The target was a lipase domain-containing protein from Papilionoidea.

Target sequence: MIFGDAYFYLYTRNNMDKPEIIRIPGNNLPLESYNFNKSNDIIVVTHGWLSSGNVNWLRNMKYSLLREYDLNVIIVDWSELSKNIIYPFAAFSTRYVGKRIAKLLNSIKKTFIISGRNIHLIGHSLGAHIMGYAGMFSENKISRITGLDPARPLFEIPEISADYRLDKSDADFVDILHTCGGVLGYMASYGHADFFPNNGRPMQPGCNGVRQVAGKKN

Starting nanobody, numbered sequentially: EVQLVESGGGLVQAGGSLRLSCAASGFTLSEFRNTWYRQAPGKEREWVAAILIKGNLFYADSVKGRFTISRDNSKNTVYLQMNSLKPEDTAVYYCNVHKQTPDGDETDYWGQGTQVTVSS

A model of the two together, with the target as the first chain:
Amino acid sequence: MIFGDAYFYLYTRNNMDKPEIIRIPGNNLPLESYNFNKSNDIIVVTHGWLSSGNVNWLRNMKYSLLREYDLNVIIVDWSELSKNIIYPFAAFSTRYVGKRIAKLLNSIKKTFIISGRNIHLIGHSLGAHIMGYAGMFSENKISRITGLDPARPLFEIPEISADYRLDKSDADFVDILHTCGGVLGYMASYGHADFFPNNGRPMQPGCNGVRQVAGKKN
Amino acid sequence: EVQLVESGGGLVQAGGSLRLSCAASGFTLSEFRNTWYRQAPGKEREWVAAILIKGNLFYADSVKGRFTISRDNSKNTVYLQMNSLKPEDTAVYYCNVHKQTPDGDETDYWGQGTQVTVSS
């Protein structure tokens, strides 16, 4: 039961301040874009539960990436689904959103012939598992997935098979940044490289909302 | 005010050639994706060739190497050169233009179609 959709916003150096809305074309038509540059690598990034594509960390990451590198940055906004205060519904929507991302990436590859371009998927919380699904459903190998504090409820406890969570088989390289581990963040190591700044405790920027759910201090 | 008029269809023997034309009025073809579709009786409409807004050319696998899409901007006309025709190519062929702005607004126009019949 899906009440909402995922939306794709393309940013490049040509349109850093104003997104280009891109849609998966119907009927297997080639994908149209004014700003997409087939010579550049692709970064796809998304948010977690009760969040949106407009949050400051996504905006700051986009600007930092585009300032440093000439890239195609796609922000995935699934806030219509992620805003559900009933966490299991949002958690189960991650598969749907992952499929949508994979379908977009397949369409980009067919249209622009991007062999040799790197595709890097980045997701926070539930968005990390979205990117696991996107990697799993993509017709092409994803170069890298970075999971930022992958969500724990319904993905680690209870323990589920790797087919229903982010794992190292989802891309050529999977790295996990555990900054809020032990609260709502994923505690088990399952990437090619796992990083536990501050031992995964919620003392990093972006953990404050998690603190409120687990009691005092994110 | 906006029109797309296809012409050039007809009956042809297998292995033969036809050239379809789609003349546009009321707008500039080069500002749009230009797509030839076809629909055989009892089947869903399918695209066969496209010129994207940026000018890239695309072909469906079933026609690649046999069909060529082109555009003459001075005549505001898009063409489909169909060579080595097969009975499977029998269909009504439609000219379509499509544009989606960066803000997400969509424009979509269709011609009335022209019949292509390939006899064995």

Nothing was tested in the laboratory; all structures and effects on binding are computed predictions.

Relative to the starting design, Lys54Trp with Pro102Trp made the predicted interaction much weaker. In the binder, Lys54 (CDR2) had packed against target Tyr34 and hydrogen-bonded to the Phe36 backbone, while Pro102 (CDR3) lay against target Glu20 and Tyr34. The mutant had no reliable pose. Bulky indoles may have crowded this patch, though neither was tested alone.

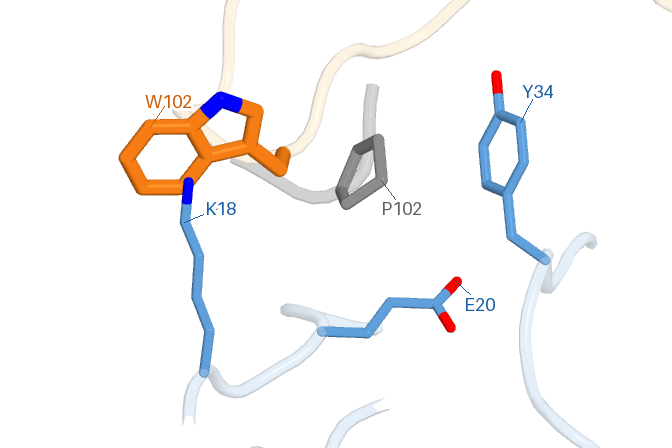
Pro102Trp overlaid on the earlier pose near target Lys18, Glu20 and Tyr34, with the old side chain gray, the new orange and the target blue. Only one of the repeated predictions is pictured each time, with dashes for its possible hydrogen bonds; the text goes by what most predictions agree on, which may be fewer bonds.

Given Arg33Thr, Gly104Asp and Glu106Gln, modelled binding dropped steeply. Binder Arg33 (CDR1) had rested on target Glu32. In CDR3, Gly104 had hydrogen-bonded through its backbone to target Arg23, and Glu106 had formed a salt bridge with that arginine. The mutant could not be placed with confidence, perhaps because it gave up charges complementary to the target.

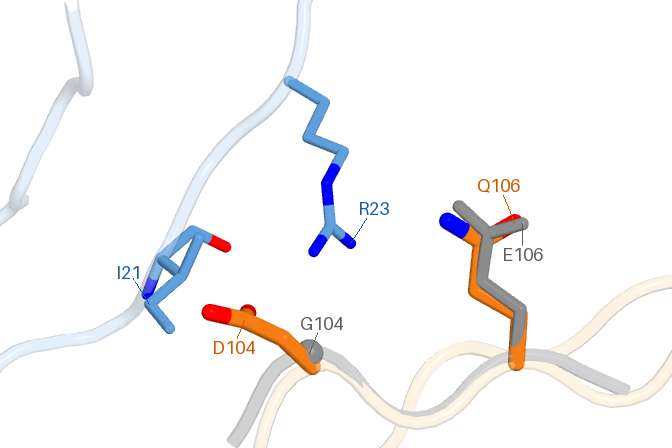
Gly104Asp and Glu106Gln on the earlier pose, near target Ile21 and Arg23.

After Asp103Glu, predicted binding improved, and this mutant became the running best. Both acids formed a salt bridge from CDR3 to target Lys18. The longer glutamate may have reached the lysine with less strain, although the contacts showed no difference.

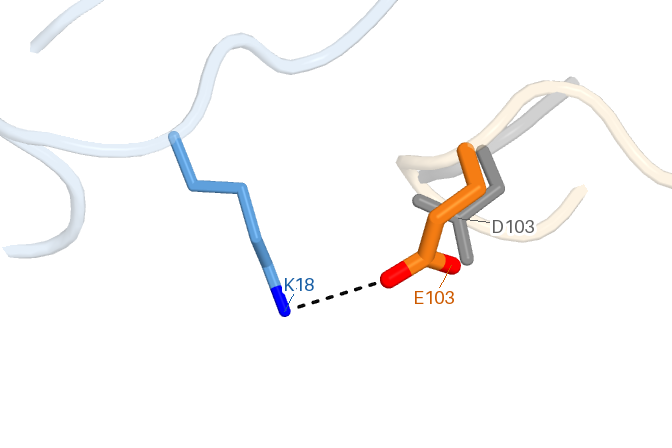
Asp103Glu beside target Lys18.

Computed binding after Leu52Ser, Lys54Arg and Phe58Arg was greatly reduced. In the binder's CDR2, Leu52 had covered target Pro30 and Glu32, Lys54 had engaged Tyr34, and Phe58 had lain against Pro30 and Thr111. No dependable pose emerged. A charged arginine plausibly suited the proline ring less than phenylalanine did, but the changes were not separated.

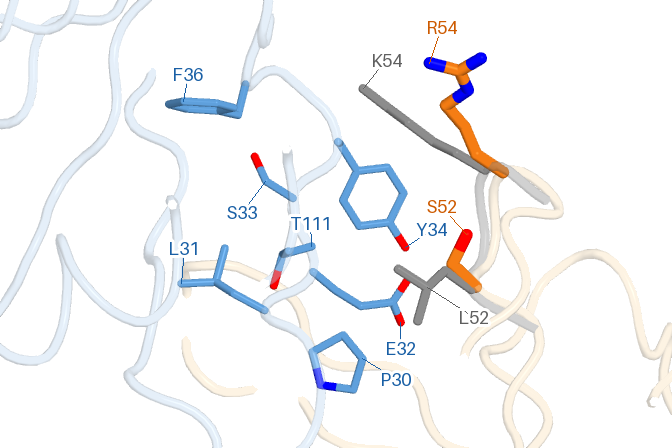
Lys54Arg and Leu52Ser on the earlier pose, near target Pro30 to Tyr34, Phe36 and Thr111.

For Arg33Pro with Ile53Thr, expected binding was far lower. Both original binder residues had packed against target Glu32, and Ile53 in CDR2 had also hydrogen-bonded to it through the backbone. The mutant's position was unresolved. Losing a positive charge beside the glutamate, or constraining CDR1 with proline, could have contributed.

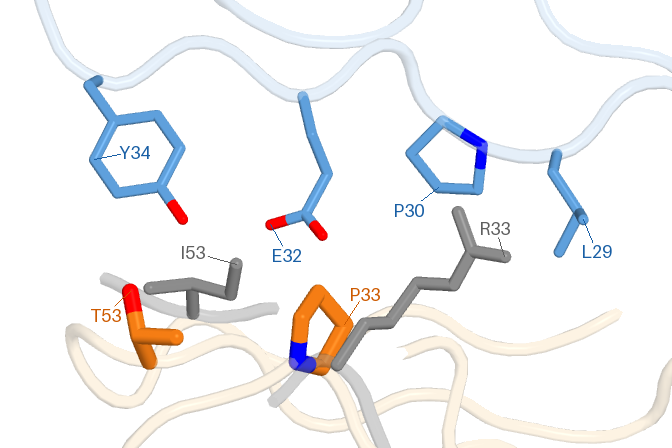
Ile53Thr and Arg33Pro on the earlier pose, near target Leu29, Pro30, Glu32 and Tyr34.

Modelling Lys54Asn with Gly104Ala suggested much poorer binding. In the running best, Lys54 had leaned on target Tyr34 and hydrogen-bonded to its backbone, whereas Gly104 only grazed target Ile21 and Arg23. No convincing complex formed. Asparagine may have lacked lysine's reach, or the loop may have needed a backbone shape that glycine adopts more easily.

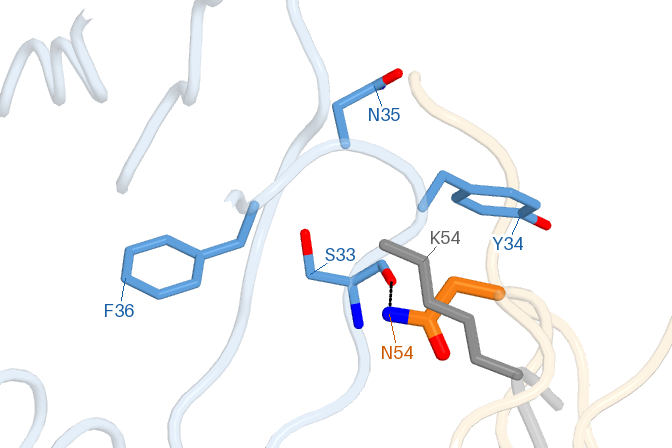
Lys54Asn beside target Ser33, Tyr34, Asn35 and Phe36.

Relative to the running best, Leu52Val, Lys54Ser and Phe58Leu made the predicted interaction far weaker. All shrank CDR2 side chains that had met target Pro30, Glu32, Tyr34 or Thr111, and the pose became uncertain. Keeping positions 52 and 58 hydrophobic was not enough in this combination.

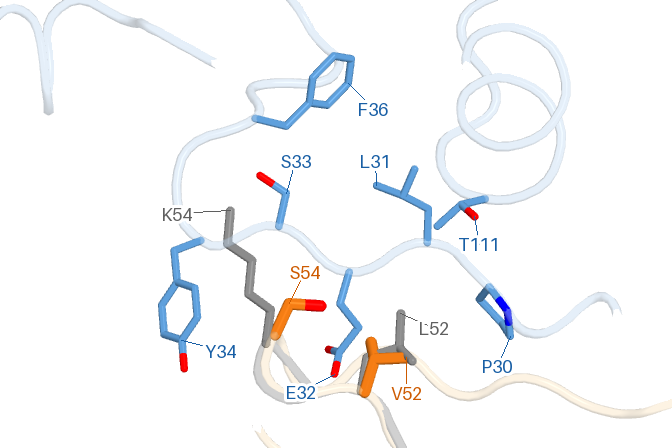
Lys54Ser and Leu52Val on the earlier pose, near target Pro30 to Tyr34, Phe36 and Thr111.

Given Arg33Leu, Gln100Val and Glu106Asp, computed binding fell sharply. Binder Gln100 in CDR3 had hydrogen-bonded to target Arg23 and the Ile21 backbone, and through its own backbone to Tyr34. Arg33 had touched target Glu32, and Glu106 had paired with Arg23. Every replacement was shorter, so lost reach might explain why no trustworthy pose remained.

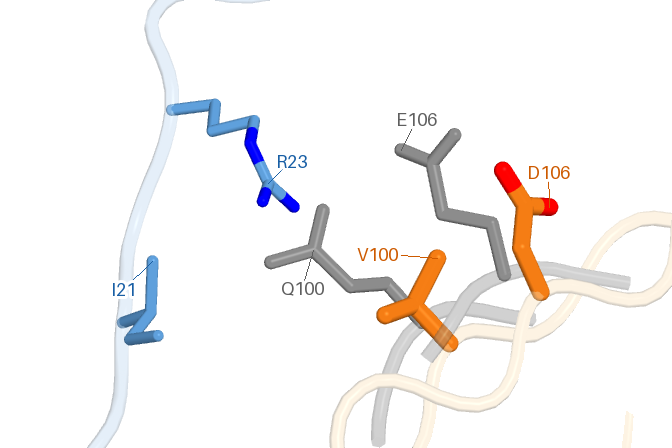
Gln100Val and Glu106Asp on the earlier pose, near target Ile21 and Arg23.

After Pro102Met with Asp108Glu, modelled binding improved, and both were carried forward. Met102 kept proline's packing on target Glu20 and Tyr34 and its backbone hydrogen bond with Ile21, while also reaching Asn15 and Lys18. Binder position 108 had no lasting target contact with either acid. The flexible methionine was thus the likelier contributor, though it was not isolated.

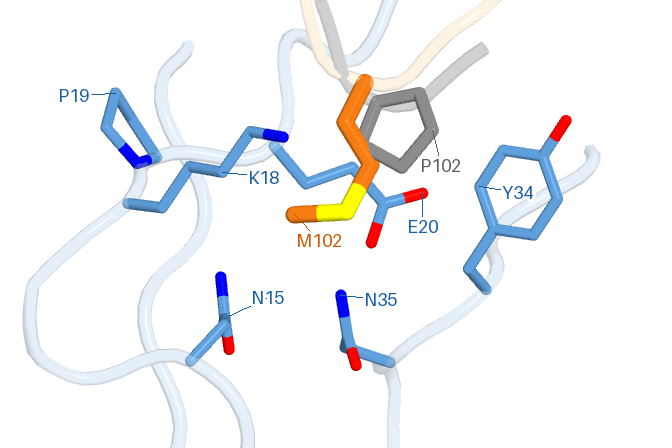
Pro102Met among target Asn15, Lys18, Pro19, Glu20, Tyr34 and Asn35.

Predicted binding after Asn56Ser and Leu57Lys was essentially unchanged, and the pair was not kept. Neither CDR2 position held on to the target before or after. Binder Lys54 lost a hydrogen bond to the backbone of target Ser33, at no evident cost.

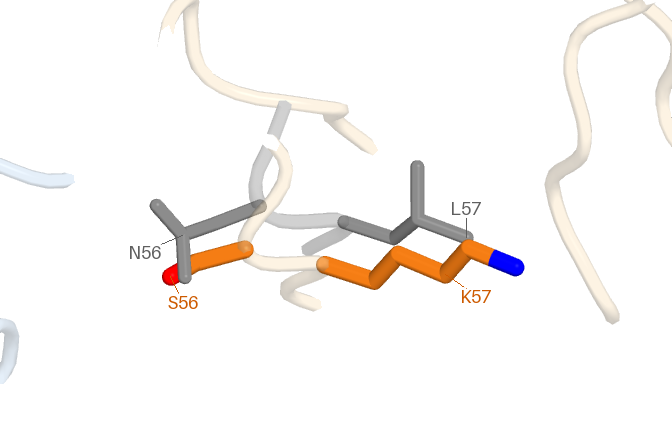
Asn56Ser and Leu57Lys, with no target residue close enough to draw.

For Asn56Ser, Leu57Lys and Lys99Arg, expected binding was steady, and the running best stood. The CDR2 pair behaved as before, with the same hydrogen bond lost. In CDR3, Arg99 brushed target Tyr34 where lysine had made no consistent contact, apparently too lightly to matter.

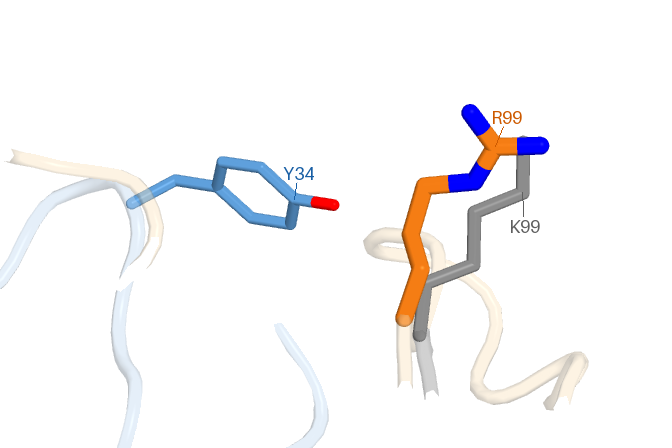
Lys99Arg beside target Tyr34.

Modelling Lys99Arg, Gln100Met and Asp105Arg suggested better binding, and this mutant became the running best. Met100 gave up glutamine's side-chain hydrogen bonds to target Ile21 and Arg23, but kept the backbone bond to Tyr34 and the packing on Arg23, and added packing on Ile22. Arg99 again skimmed Tyr34, while position 105 stayed out of regular contact. A long nonpolar side chain probably suited Ile22 and the aliphatic stem of Arg23, although the charge reversal at 105 could also have helped.

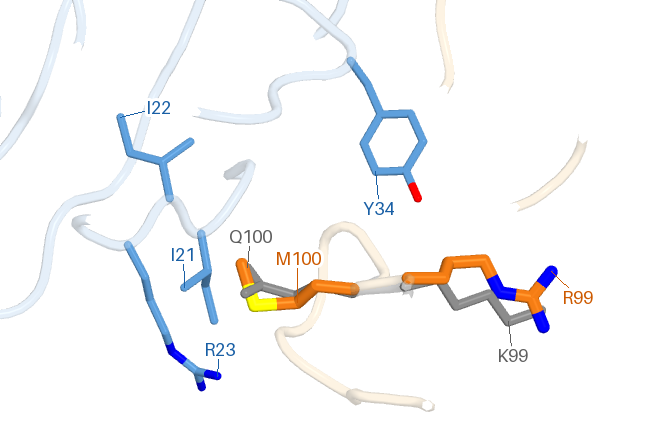
Gln100Met and Lys99Arg near target Ile21, Ile22, Arg23 and Tyr34.

Relative to the running best, Leu52His, Phe58His and Thr101Val made the computed interaction much weaker. Binder Leu52 and Phe58 had both rested on target Pro30, while Thr101 in CDR3 had scarcely met Tyr34. The mutant lacked a credible pose. Polar imidazoles may have fitted poorly around the proline, but the valine could not be excluded as a cause.

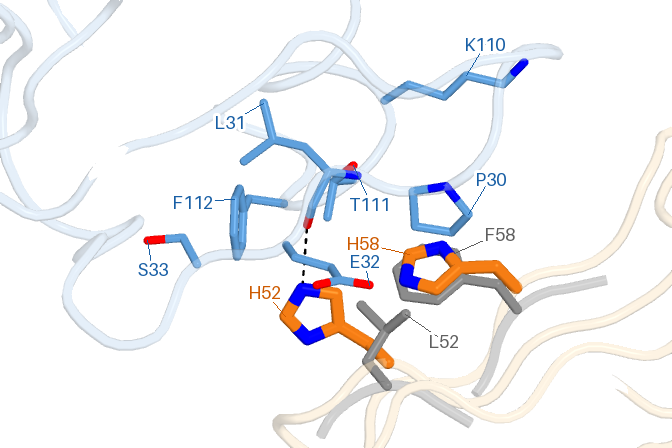
Leu52His and Phe58His near target Pro30 to Ser33 and Lys110 to Phe112.

Given Leu29Val in the binder's CDR1, predicted binding stayed level, and the change was not adopted. Neither side chain made a persistent target contact, consistent with a conservative swap outside the interface.

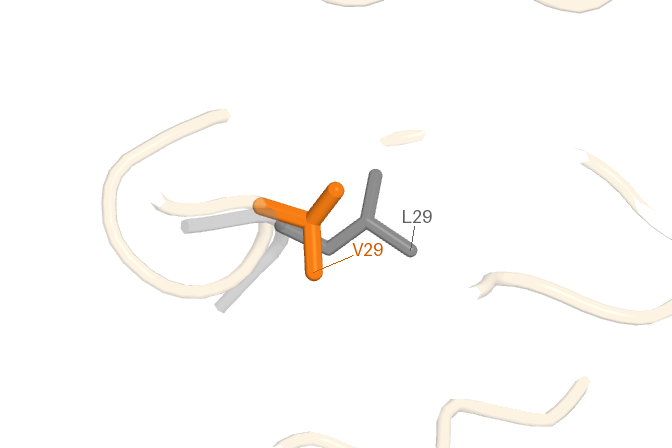
Binder Leu29Val, with no target residue close enough to draw.

After Leu52Asp, modelled binding remained comparable, and leucine was retained. Aspartate lost the packing on target Pro30 and Glu32, and binder Ile53 also let go of Glu32. However, binder Arg33 gained a salt bridge with Glu32 and a hydrogen bond to the Pro30 backbone, and Lys54 bonded to the target's Phe36 backbone. These gains may have offset the losses, so losing leucine need not explain the earlier mutants involving position 52.

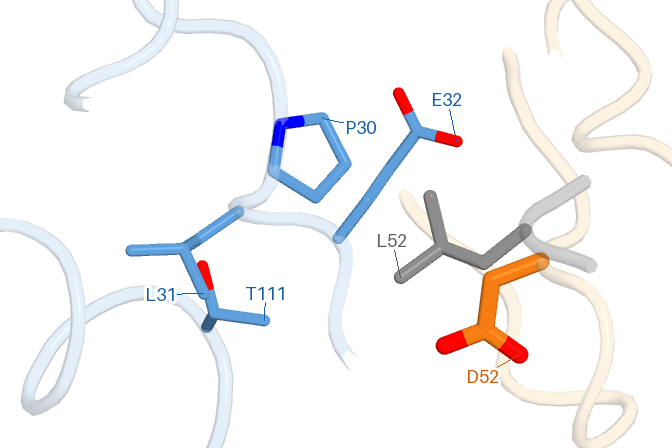
Leu52Asp near target Pro30, Leu31, Glu32 and Thr111.

Expected binding after Arg33Tyr and Glu103Thr was greatly reduced. Binder Arg33 had sat against target Glu32, and Glu103 had formed the salt bridge to Lys18. No firm pose was found, possibly because both sites lost their complementary charge.

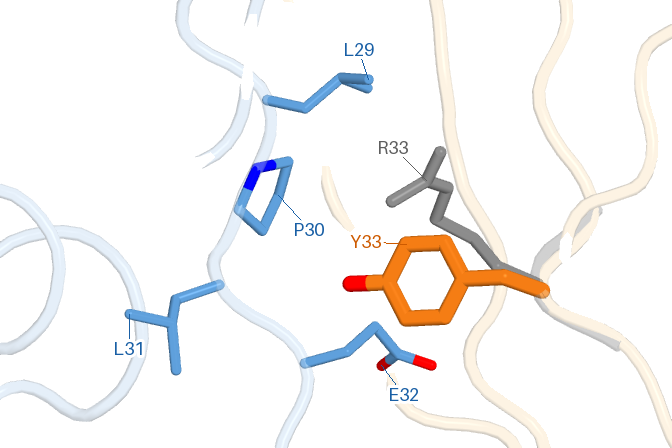
Arg33Tyr on the earlier pose, near target Leu29, Pro30, Leu31 and Glu32.

The best design overall carried Lys99Arg, Gln100Met, Pro102Met, Asp103Glu, Asp105Arg and Asp108Glu, all in CDR3. Its predicted binding was far better than the starting design's, with moderate confidence in the interface.

Final sequence: EVQLVESGGGLVQAGGSLRLSCAASGFTLSEFRNTWYRQAPGKEREWVAAILIKGNLFYADSVKGRFTISRDNSKNTVYLQMNSLKPEDTAVYYCNVHRMTMEGRETEYWGQGTQVTVSS

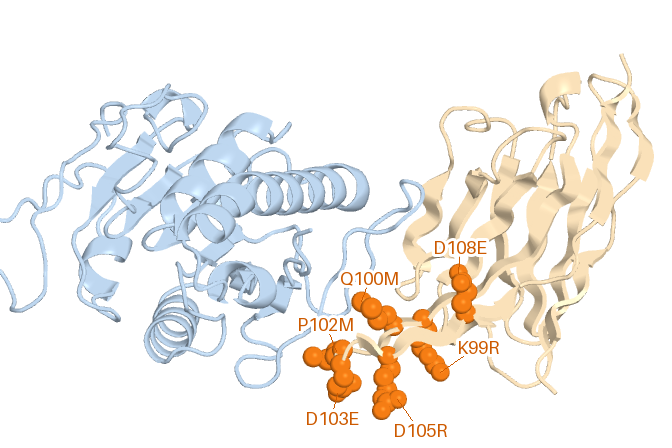
The final complex, with the target pale blue, the binder pale orange and side chains differing from the start as orange spheres.

The predictions favored a CDR3 that hydrogen-bonded through its backbone to target Ile21, Arg23 and Tyr34 and offered long, flexible, nonpolar side chains: Met100 against Ile22 and Arg23, and Met102 against Lys18, Glu20 and Tyr34. They also favored acids facing the target's basic residues, with Glu103 preferred over aspartate at Lys18, and Glu106 retained at Arg23.

Elsewhere, the modelled interface rested on binder Arg33 and Ile53 at target Glu32, Lys54 at Tyr34, and aromatic Phe58 at Pro30 and Thr111. Framework Trp47, never varied, lay along target Asn27 to Pro30. Position 52 accepted leucine or aspartate, and the changes at binder positions 29, 56 and 57 made little difference.

The predictions argued against replacing binder Arg33, Lys54, Phe58, Gly104 or Glu106, since every mutant that did so lost its pose. Those changes always came in combination, so the need for each residue individually remained an inference.